The target was a HicB-like antitoxin domain-containing protein from Bacilli, of which the sequence used may represent a single domain. Its binding site combined a helical surface, bearing both hydrophobic and acidic side chains, with neighbouring strands and loops. The starting design, a 63-residue minibinder, met this site with two helices.

Target sequence: MLLTYPAIFFMTENETSIPYYIVFPDVGGVGTQGEDISDGMAMASDYLGLMLADLLEHNQTLPVPSKINKVDIAHVAAQAEIPYQLEESFVTLVSVKIDEYLSMNEPKKKTLTIPKWADKLGMDLRINFSQTLVEAIVEKAQKGQ

Starting design: MSFEERLRRHGRLFESAVALLELRLRLHGDSEEVREEAARQMRFNGEVFGRWLERILEEERRR

A model of the two together, with the target as the first chain:
Amino acid sequence: MLLTYPAIFFMTENETSIPYYIVFPDVGGVGTQGEDISDGMAMASDYLGLMLADLLEHNQTLPVPSKINKVDIAHVAAQAEIPYQLEESFVTLVSVKIDEYLSMNEPKKKTLTIPKWADKLGMDLRINFSQTLVEAIVEKAQKGQ
Amino acid sequence: MSFEERLRRHGRLFESAVALLELRLRLHGDSEEVREEAARQMRFNGEVFGRWLERILEEERRR
């Protein structure tokens, strides 16, 4: 299962050896850091996976991801009081395979009954019923249902 | 991925959280409100990362 959230990569004027401060506006916690963009992407993906998996395993709702074009770097920086270099900072999408972070990832069989029209439609569209069910469950977790 | 690599990744995530909290305290630590928020965030991060560490250790024991 792939989950995707926007992240801000702040190029910071800090005294650490790690120049990128990485924040997920929709996800709790302090964020993470990266030595460069490639390391930052790896660190951000791990942070996202750990935080989202913890929410799911404690039966909490997932945050709804913000649209990338609605993320305001300056607004987030001001709230967190983060010094940053605008020209070197950016917003990007970070994806994680959440399955790698969940402890109960073994398949389990479910026997279900659905209306004949839904079964026919799913077969005609060549839908993967198991994958669709899991995606719908996660979507409900994001919407708080 | 190997146990050593998972442990290293966990350690980097925890160190990053601590470093970011230390940065906030260095910039704004004169405020009692900022110190209290840093303590809450440290506790929150410790709990999340601690649960993740326990899972890594449990999975290694089953190998």

All structures and binding effects described here were computed, and none was measured. At each step, a script mutated the best design so far, termed the reference, and the variant was compared with it.

## Step 1: position 21

The predicted outcome of isoleucine in place of Leu21, in the binder's first helix, was a gain in binding. Both side chains rested against the target's Val30, while binder Ser16 lost its contact with target Thr32. The branching of isoleucine may have suited Val30 better, although the contacts did not explain the gain. The variant became the reference.

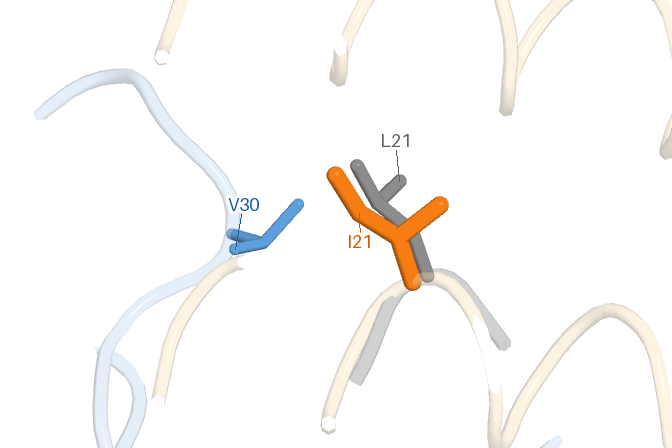
Isoleucine in place of Leu21 beside target Val30, with the old side chain in gray, the new one in orange and target residues in blue. Only one of the repeated predictions is pictured each time, with dashes for its possible hydrogen bonds; only those that persist from model to model count as bonds in the text.

## Step 2: positions 27, 44 and 49

With lysine in place of Leu27, leucine in place of Phe44 and methionine in place of Phe49, predicted affinity was far lower. Lys27, in the first helix, only grazed target Pro83, on which leucine had rested. In the second helix, Leu44 largely gave up the ring's contacts with target Gly29 and Met51, whereas Met49 still reached target Leu50. Weaker hydrophobic packing was a plausible cause, but no single mutation could be blamed. The reference was retained.

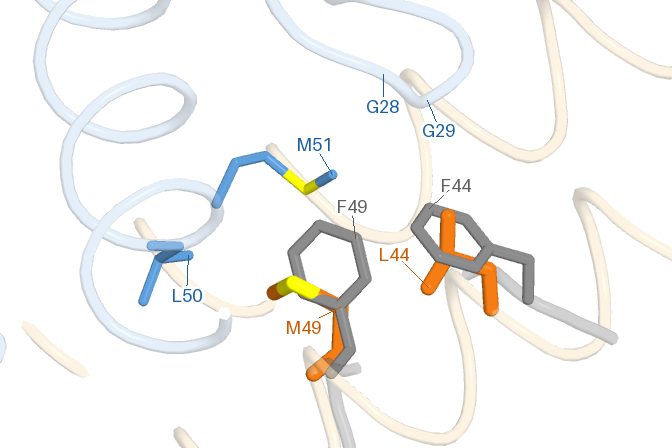
Leucine in place of Phe44 and methionine in place of Phe49, with target Gly29, Leu50 and Met51.

## Step 3: position 49

Modelled binding with glycine in place of Phe49 seemed far weaker than for the reference. The phenyl ring had lain against target Leu50, and glycine made no lasting contact. Removing the side chain probably left a hydrophobic gap and may also have loosened the helix. Phe49 was kept.

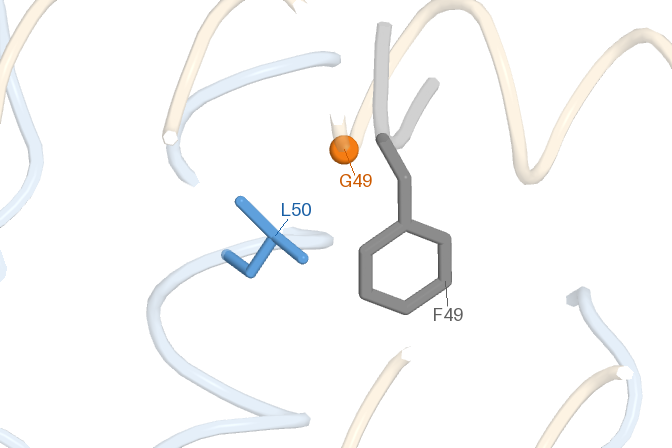
Glycine in place of Phe49, with target Leu50.

## Step 4: position 20

The computed outcome of asparagine in place of Leu20 was a gain in binding. This first-helix leucine had lain against target Tyr21, Val30 and Thr32. Asparagine stayed against Tyr21 and Val30 and added hydrogen bonds to Gln33 and to the backbone of Val30 and Thr32. An amide can both donate and accept hydrogen bonds, so it probably satisfied backbone groups that leucine could only cover. The mutation was carried forward.

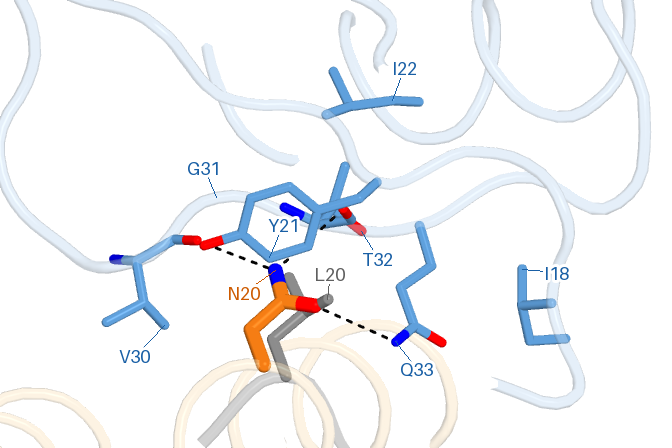
Asparagine in place of Leu20, with target Tyr21, Val30, Gly31, Thr32 and Gln33.

## Step 5: positions 28 and 51

For the variant with alanine in place of His28 and lysine in place of Arg51, predicted affinity was lower. His28, in the first helix, had hydrogen-bonded to the side chain and backbone of target Glu81, which alanine scarcely reached. Lys51, in the second helix, preserved the salt bridge to target Asp54 but lost the contact with target His58. The missing hydrogen bonds seemed the likelier cause, though neither mutation was isolated. Both were discarded.

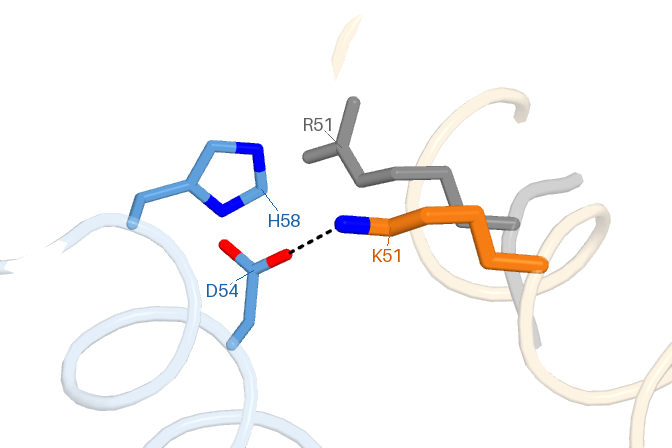
Lysine in place of Arg51, with target Asp54 and His58.

## Step 6: position 27

Binding with lysine in place of Leu27 alone appeared weaker in the prediction. Leucine had touched target Ile82 and Pro83, whereas lysine reached only Pro83. Nearby, binder Arg24 shifted from target Ala80 towards target Tyr21 and Val30. A charged, flexible side chain presumably suited this nonpolar stretch of loop less well, and the reference was unchanged.

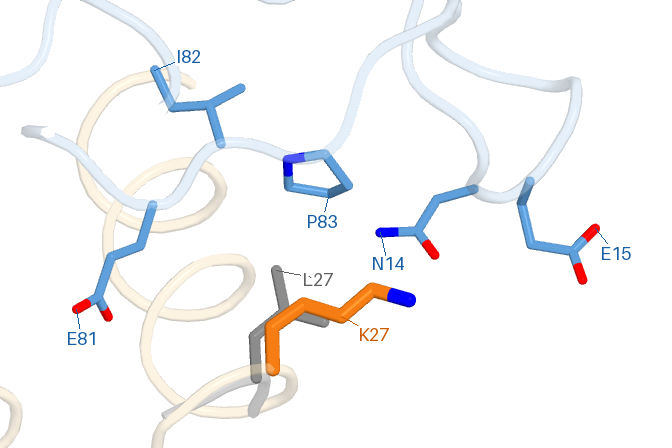
Lysine in place of Leu27, with target Glu81, Ile82 and Pro83.

## Step 7: positions 16, 45 and 48

The predicted outcome of alanine in place of Ser16, histidine in place of Asn45 and isoleucine in place of Val48 was a gain in binding. In the second helix, Asn45 had hardly reached the target. Histidine lay against target Gly29, Val30 and Tyr47, hydrogen-bonding to Tyr47 and the Val30 backbone. Ile48 added target Leu50 to valine's contacts with Met51 and Asp54, while Ala16, in the first helix, kept target Gln33 but lost Thr32. The larger side chains may have filled unused space, although credit could not be divided. All three mutations entered the reference.

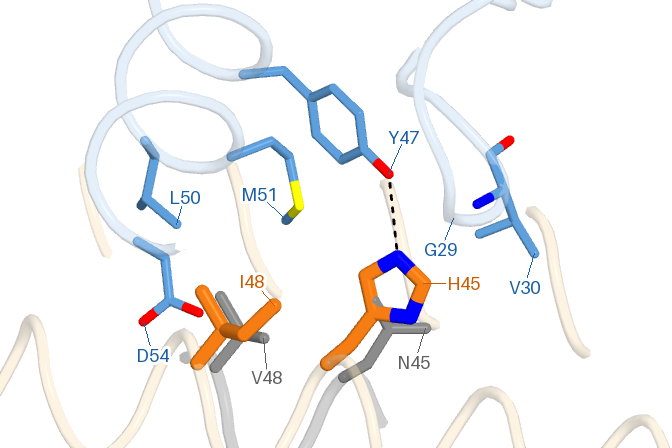
Histidine in place of Asn45 and isoleucine in place of Val48, with target Gly29, Val30, Tyr47, Leu50, Met51 and Asp54.

## Step 8: positions 13 and 49

With phenylalanine in place of Leu13 and valine in place of Phe49, computed affinity was far lower. Leu13, in the first helix, had sat against target Met43, Asp46 and Tyr47; the bulkier ring instead met Tyr47 and Leu50. Val49 lost the contacts with target Leu50 and Met51. As with glycine, a short side chain at position 49 probably left a gap, but the altered fit at position 13 may also have contributed. Neither mutation was kept.

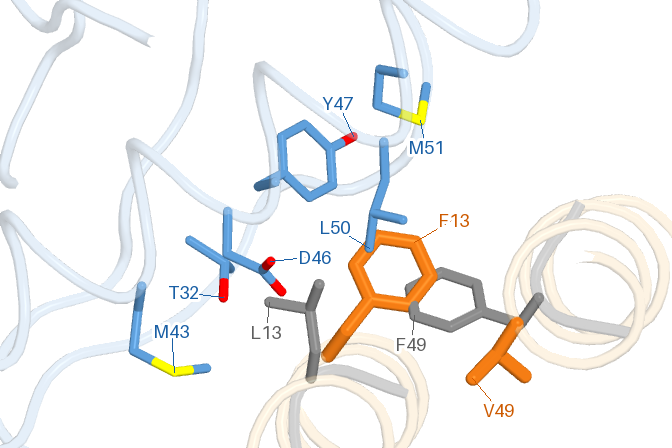
Phenylalanine in place of Leu13 and valine in place of Phe49, with target Met43, Asp46, Tyr47, Leu50 and Met51.

## Step 9: position 13

Predicted binding with aspartate in place of Leu13 seemed far weaker than for the reference. The variant could not be placed reliably on the target, so its contacts were unknown. A carboxylate here would presumably be stripped of water beside target Met43 and Tyr47 and repelled by target Asp46. Leu13 was retained.

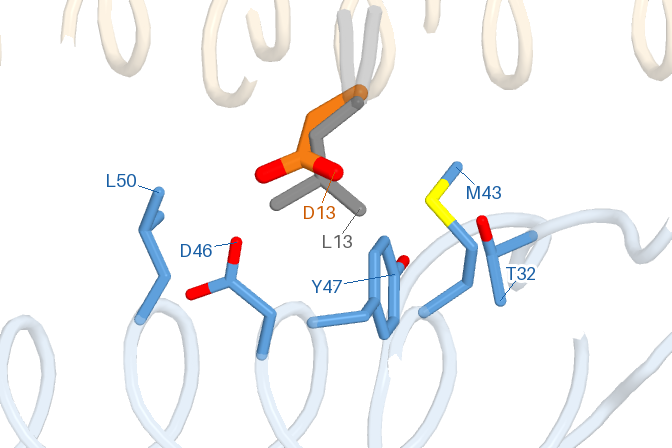
Aspartate in place of Leu13, laid onto the earlier design's pose, with target Met43, Asp46 and Tyr47.

## Step 10: positions 26 and 51

The modelled outcome of glutamate in place of Arg26 and leucine in place of Arg51 was no real change in binding. Arg26, in the first helix, had hydrogen-bonded to the backbone of target Glu15, and Arg51 had engaged target Asp54 and His58. Neither replacement held a stable contact, though binder Arg24 gained a salt bridge to target Glu81. Both replaced arginines therefore appeared dispensable, which pointed further towards His28 as the source of the loss in step 5. The reference stood.

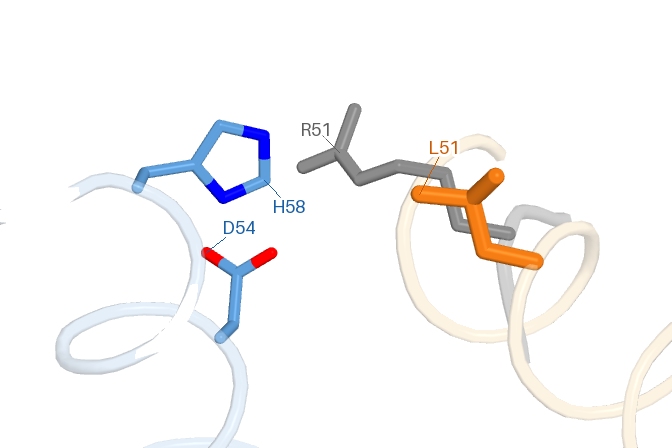
Leucine in place of Arg51, with target Asp54 and His58.

## Step 11: positions 10 and 44

For the variant with asparagine in place of His10 and histidine in place of Phe44, predicted affinity was higher. His10, in the first helix, had only brushed target Leu50, and asparagine made no persistent contact. His44 exchanged the phenyl ring's contacts with target Gly28, Gly29 and Met51 for a hydrogen bond to target Asp54. A polar residue may have been better suited beside that carboxylate, but the two mutations were not separated. Both were carried forward.

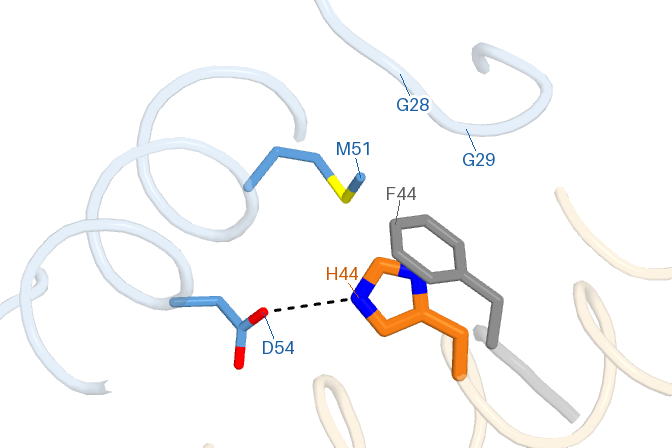
Histidine in place of Phe44, with target Gly28, Gly29, Met51 and Asp54.

## Step 12: position 44

Computed binding with asparagine in place of His44 seemed level with the reference. Asparagine made only marginal contact with target Asp54, to which histidine had hydrogen-bonded. That bond was thus unlikely to explain the preceding gain by itself, and either polar side chain appeared acceptable. His44 remained.

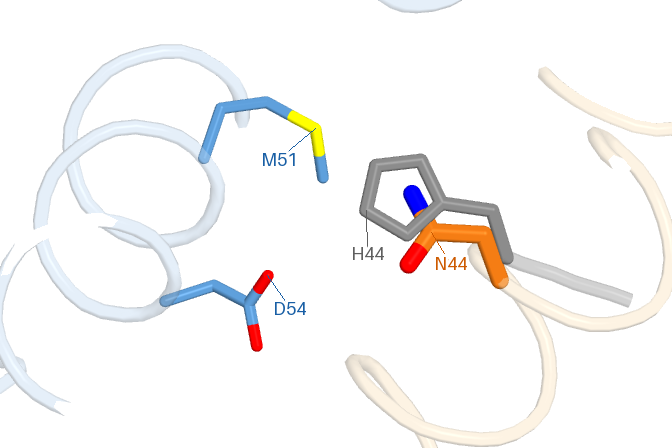
Asparagine in place of His44, with target Met51 and Asp54.

## Step 13: position 55

The predicted outcome of glutamine in place of Arg55 was no real change in binding. This second-helix arginine had hydrogen-bonded to the backbone of target Glu100, Tyr101 and Leu102. Glutamine retained only the link to Glu100, while binder Arg51 gained a salt bridge to target Glu57. A positive charge at position 55 seemed unnecessary, but the mutation was not adopted.

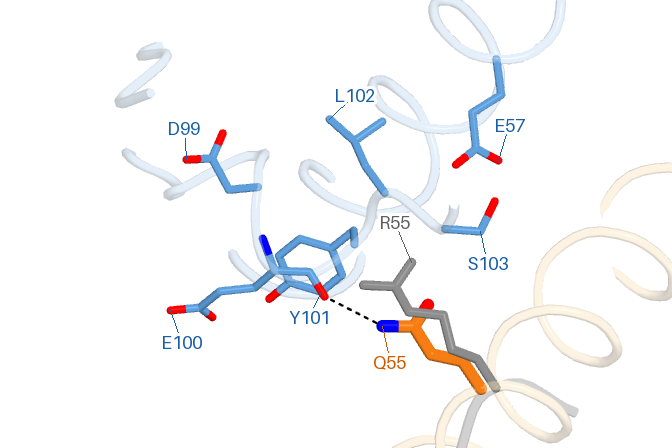
Glutamine in place of Arg55, with target Glu57, Glu100, Tyr101 and Leu102.

## Step 14: positions 12, 24 and 55

With lysine in place of each of Arg12, Arg24 and Arg55, modelled affinity was similar to that of the reference. Lys12, in the first helix, kept arginine's contact with target Met43 and salt bridge to Asp39, and added a bridge to Glu35. Lys24 lost the hydrogen bond to target Tyr21 and the contact with Val30, while Lys55 still bonded to the target's Glu100 backbone. Either these positions tolerated lysine or gains offset losses. The arginines were retained.

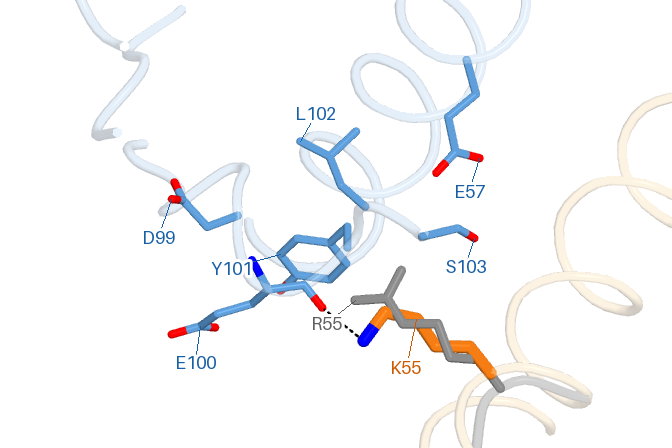
Lysine in place of Arg55, with target Glu100, Tyr101 and Leu102.

## Step 15: position 17

Binding with serine in place of Ala17 appeared level with the reference in the prediction. Both small first-helix side chains lay just within reach of target Val30 and Gly31, and serine also skimmed target Tyr47. The hydroxyl was apparently accommodated without finding a hydrogen-bond partner on the target. Ala17 was kept.

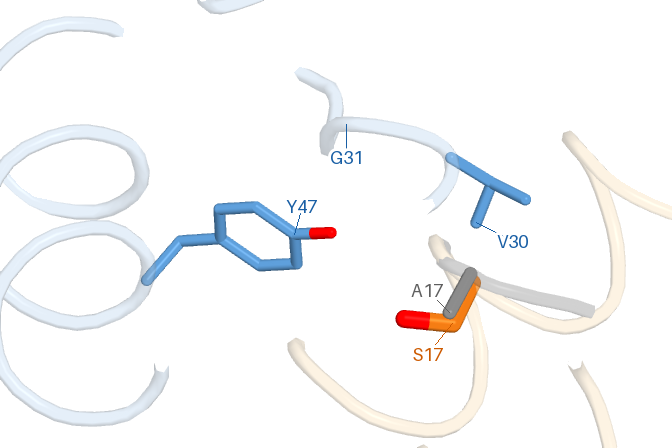
Serine in place of Ala17, with target Val30, Gly31 and Tyr47.

## Step 16: positions 16, 17 and 55

The computed outcome of glutamate in place of Ala16, tyrosine in place of Ala17 and lysine in place of Arg55 was a large loss of binding. No trustworthy arrangement of the complex emerged. Because Lys55 had been tolerated in step 14, suspicion fell on the other mutations. The alanines had faced the target from Val30 to Gln33, where larger side chains might have forced the helix away. The variant was discarded.

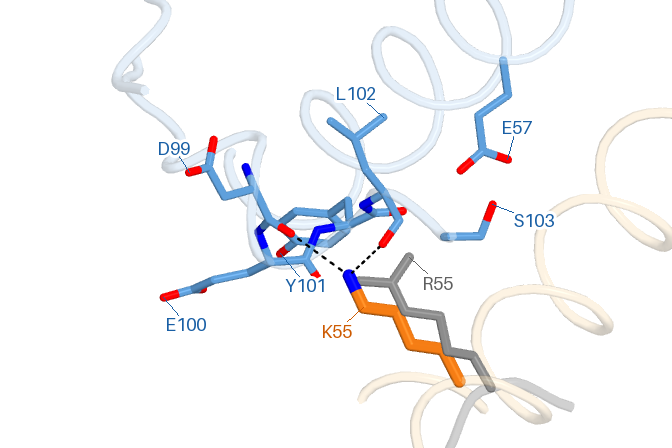
Lysine in place of Arg55, with target residues Asp99 to Ser103.

## Step 17: positions 20, 52 and 55

With methionine in place of Asn20, leucine in place of Trp52 and lysine in place of Arg55, predicted affinity was far lower. Met20 still touched target Tyr21 and Val30 but lost asparagine's hydrogen bonds to Gln33 and the backbone from Val30 to Thr32. Leu52, in the second helix, kept target Leu50 but lost Tyr101, and Lys55 traded its backbone bonds for contact with target Ser103. The loss at position 20 agreed with step 4, although removing the tryptophan could also have mattered. The reference was retained.

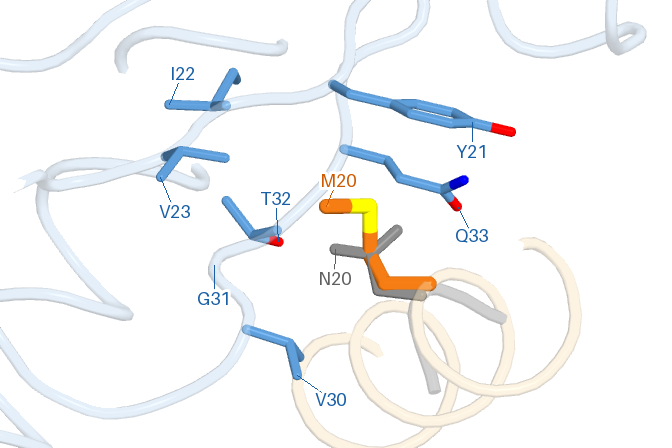
Methionine in place of Asn20, with target Tyr21, Val30, Gly31, Thr32 and Gln33.

## The resulting design and the target's preferences

The best design was that of step 11, which carried Asn10, Ala16, Asn20, Ile21, His44, His45 and Ile48. It was predicted to bind far better than the starting design, through a confidently modelled interface.

Final design: MSFEERLRRNGRLFEAAVANIELRLRLHGDSEEVREEAARQMRHHGEIFGRWLERILEEERRR

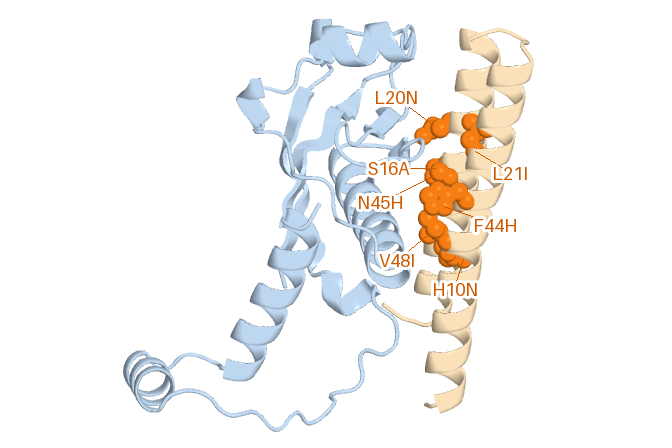
The whole final complex, with the target in pale blue, the binder in pale orange and side chains that differ from the start as orange spheres.

The predictions favored hydrophobic cover of the target's Met43, Tyr47, Leu50 and Met51, supplied by binder Leu13, Ile48, Phe49 and Trp52. Of these, Leu13 and Phe49 had the clearest support. Against the target segment from Val30 to Gln33, they favored asparagine at binder position 20 for backbone hydrogen bonding, isoleucine at 21 and small residues at 16 and 17. Histidine at 45 and a polar residue at 44 were also favored, though both arrived alongside other mutations.

Near the target loop from Glu81 to Pro83, the predictions favored keeping binder Leu27 and probably His28. The arginines at binder positions 12, 24, 26, 51 and 55 appeared more replaceable, despite their salt bridges and hydrogen bonds. The changes to avoid, by prediction, were an acidic residue at 13, a short side chain at 49 and lysine at 27, and probably also bulk at 16 and 17 or loss of the amide at 20.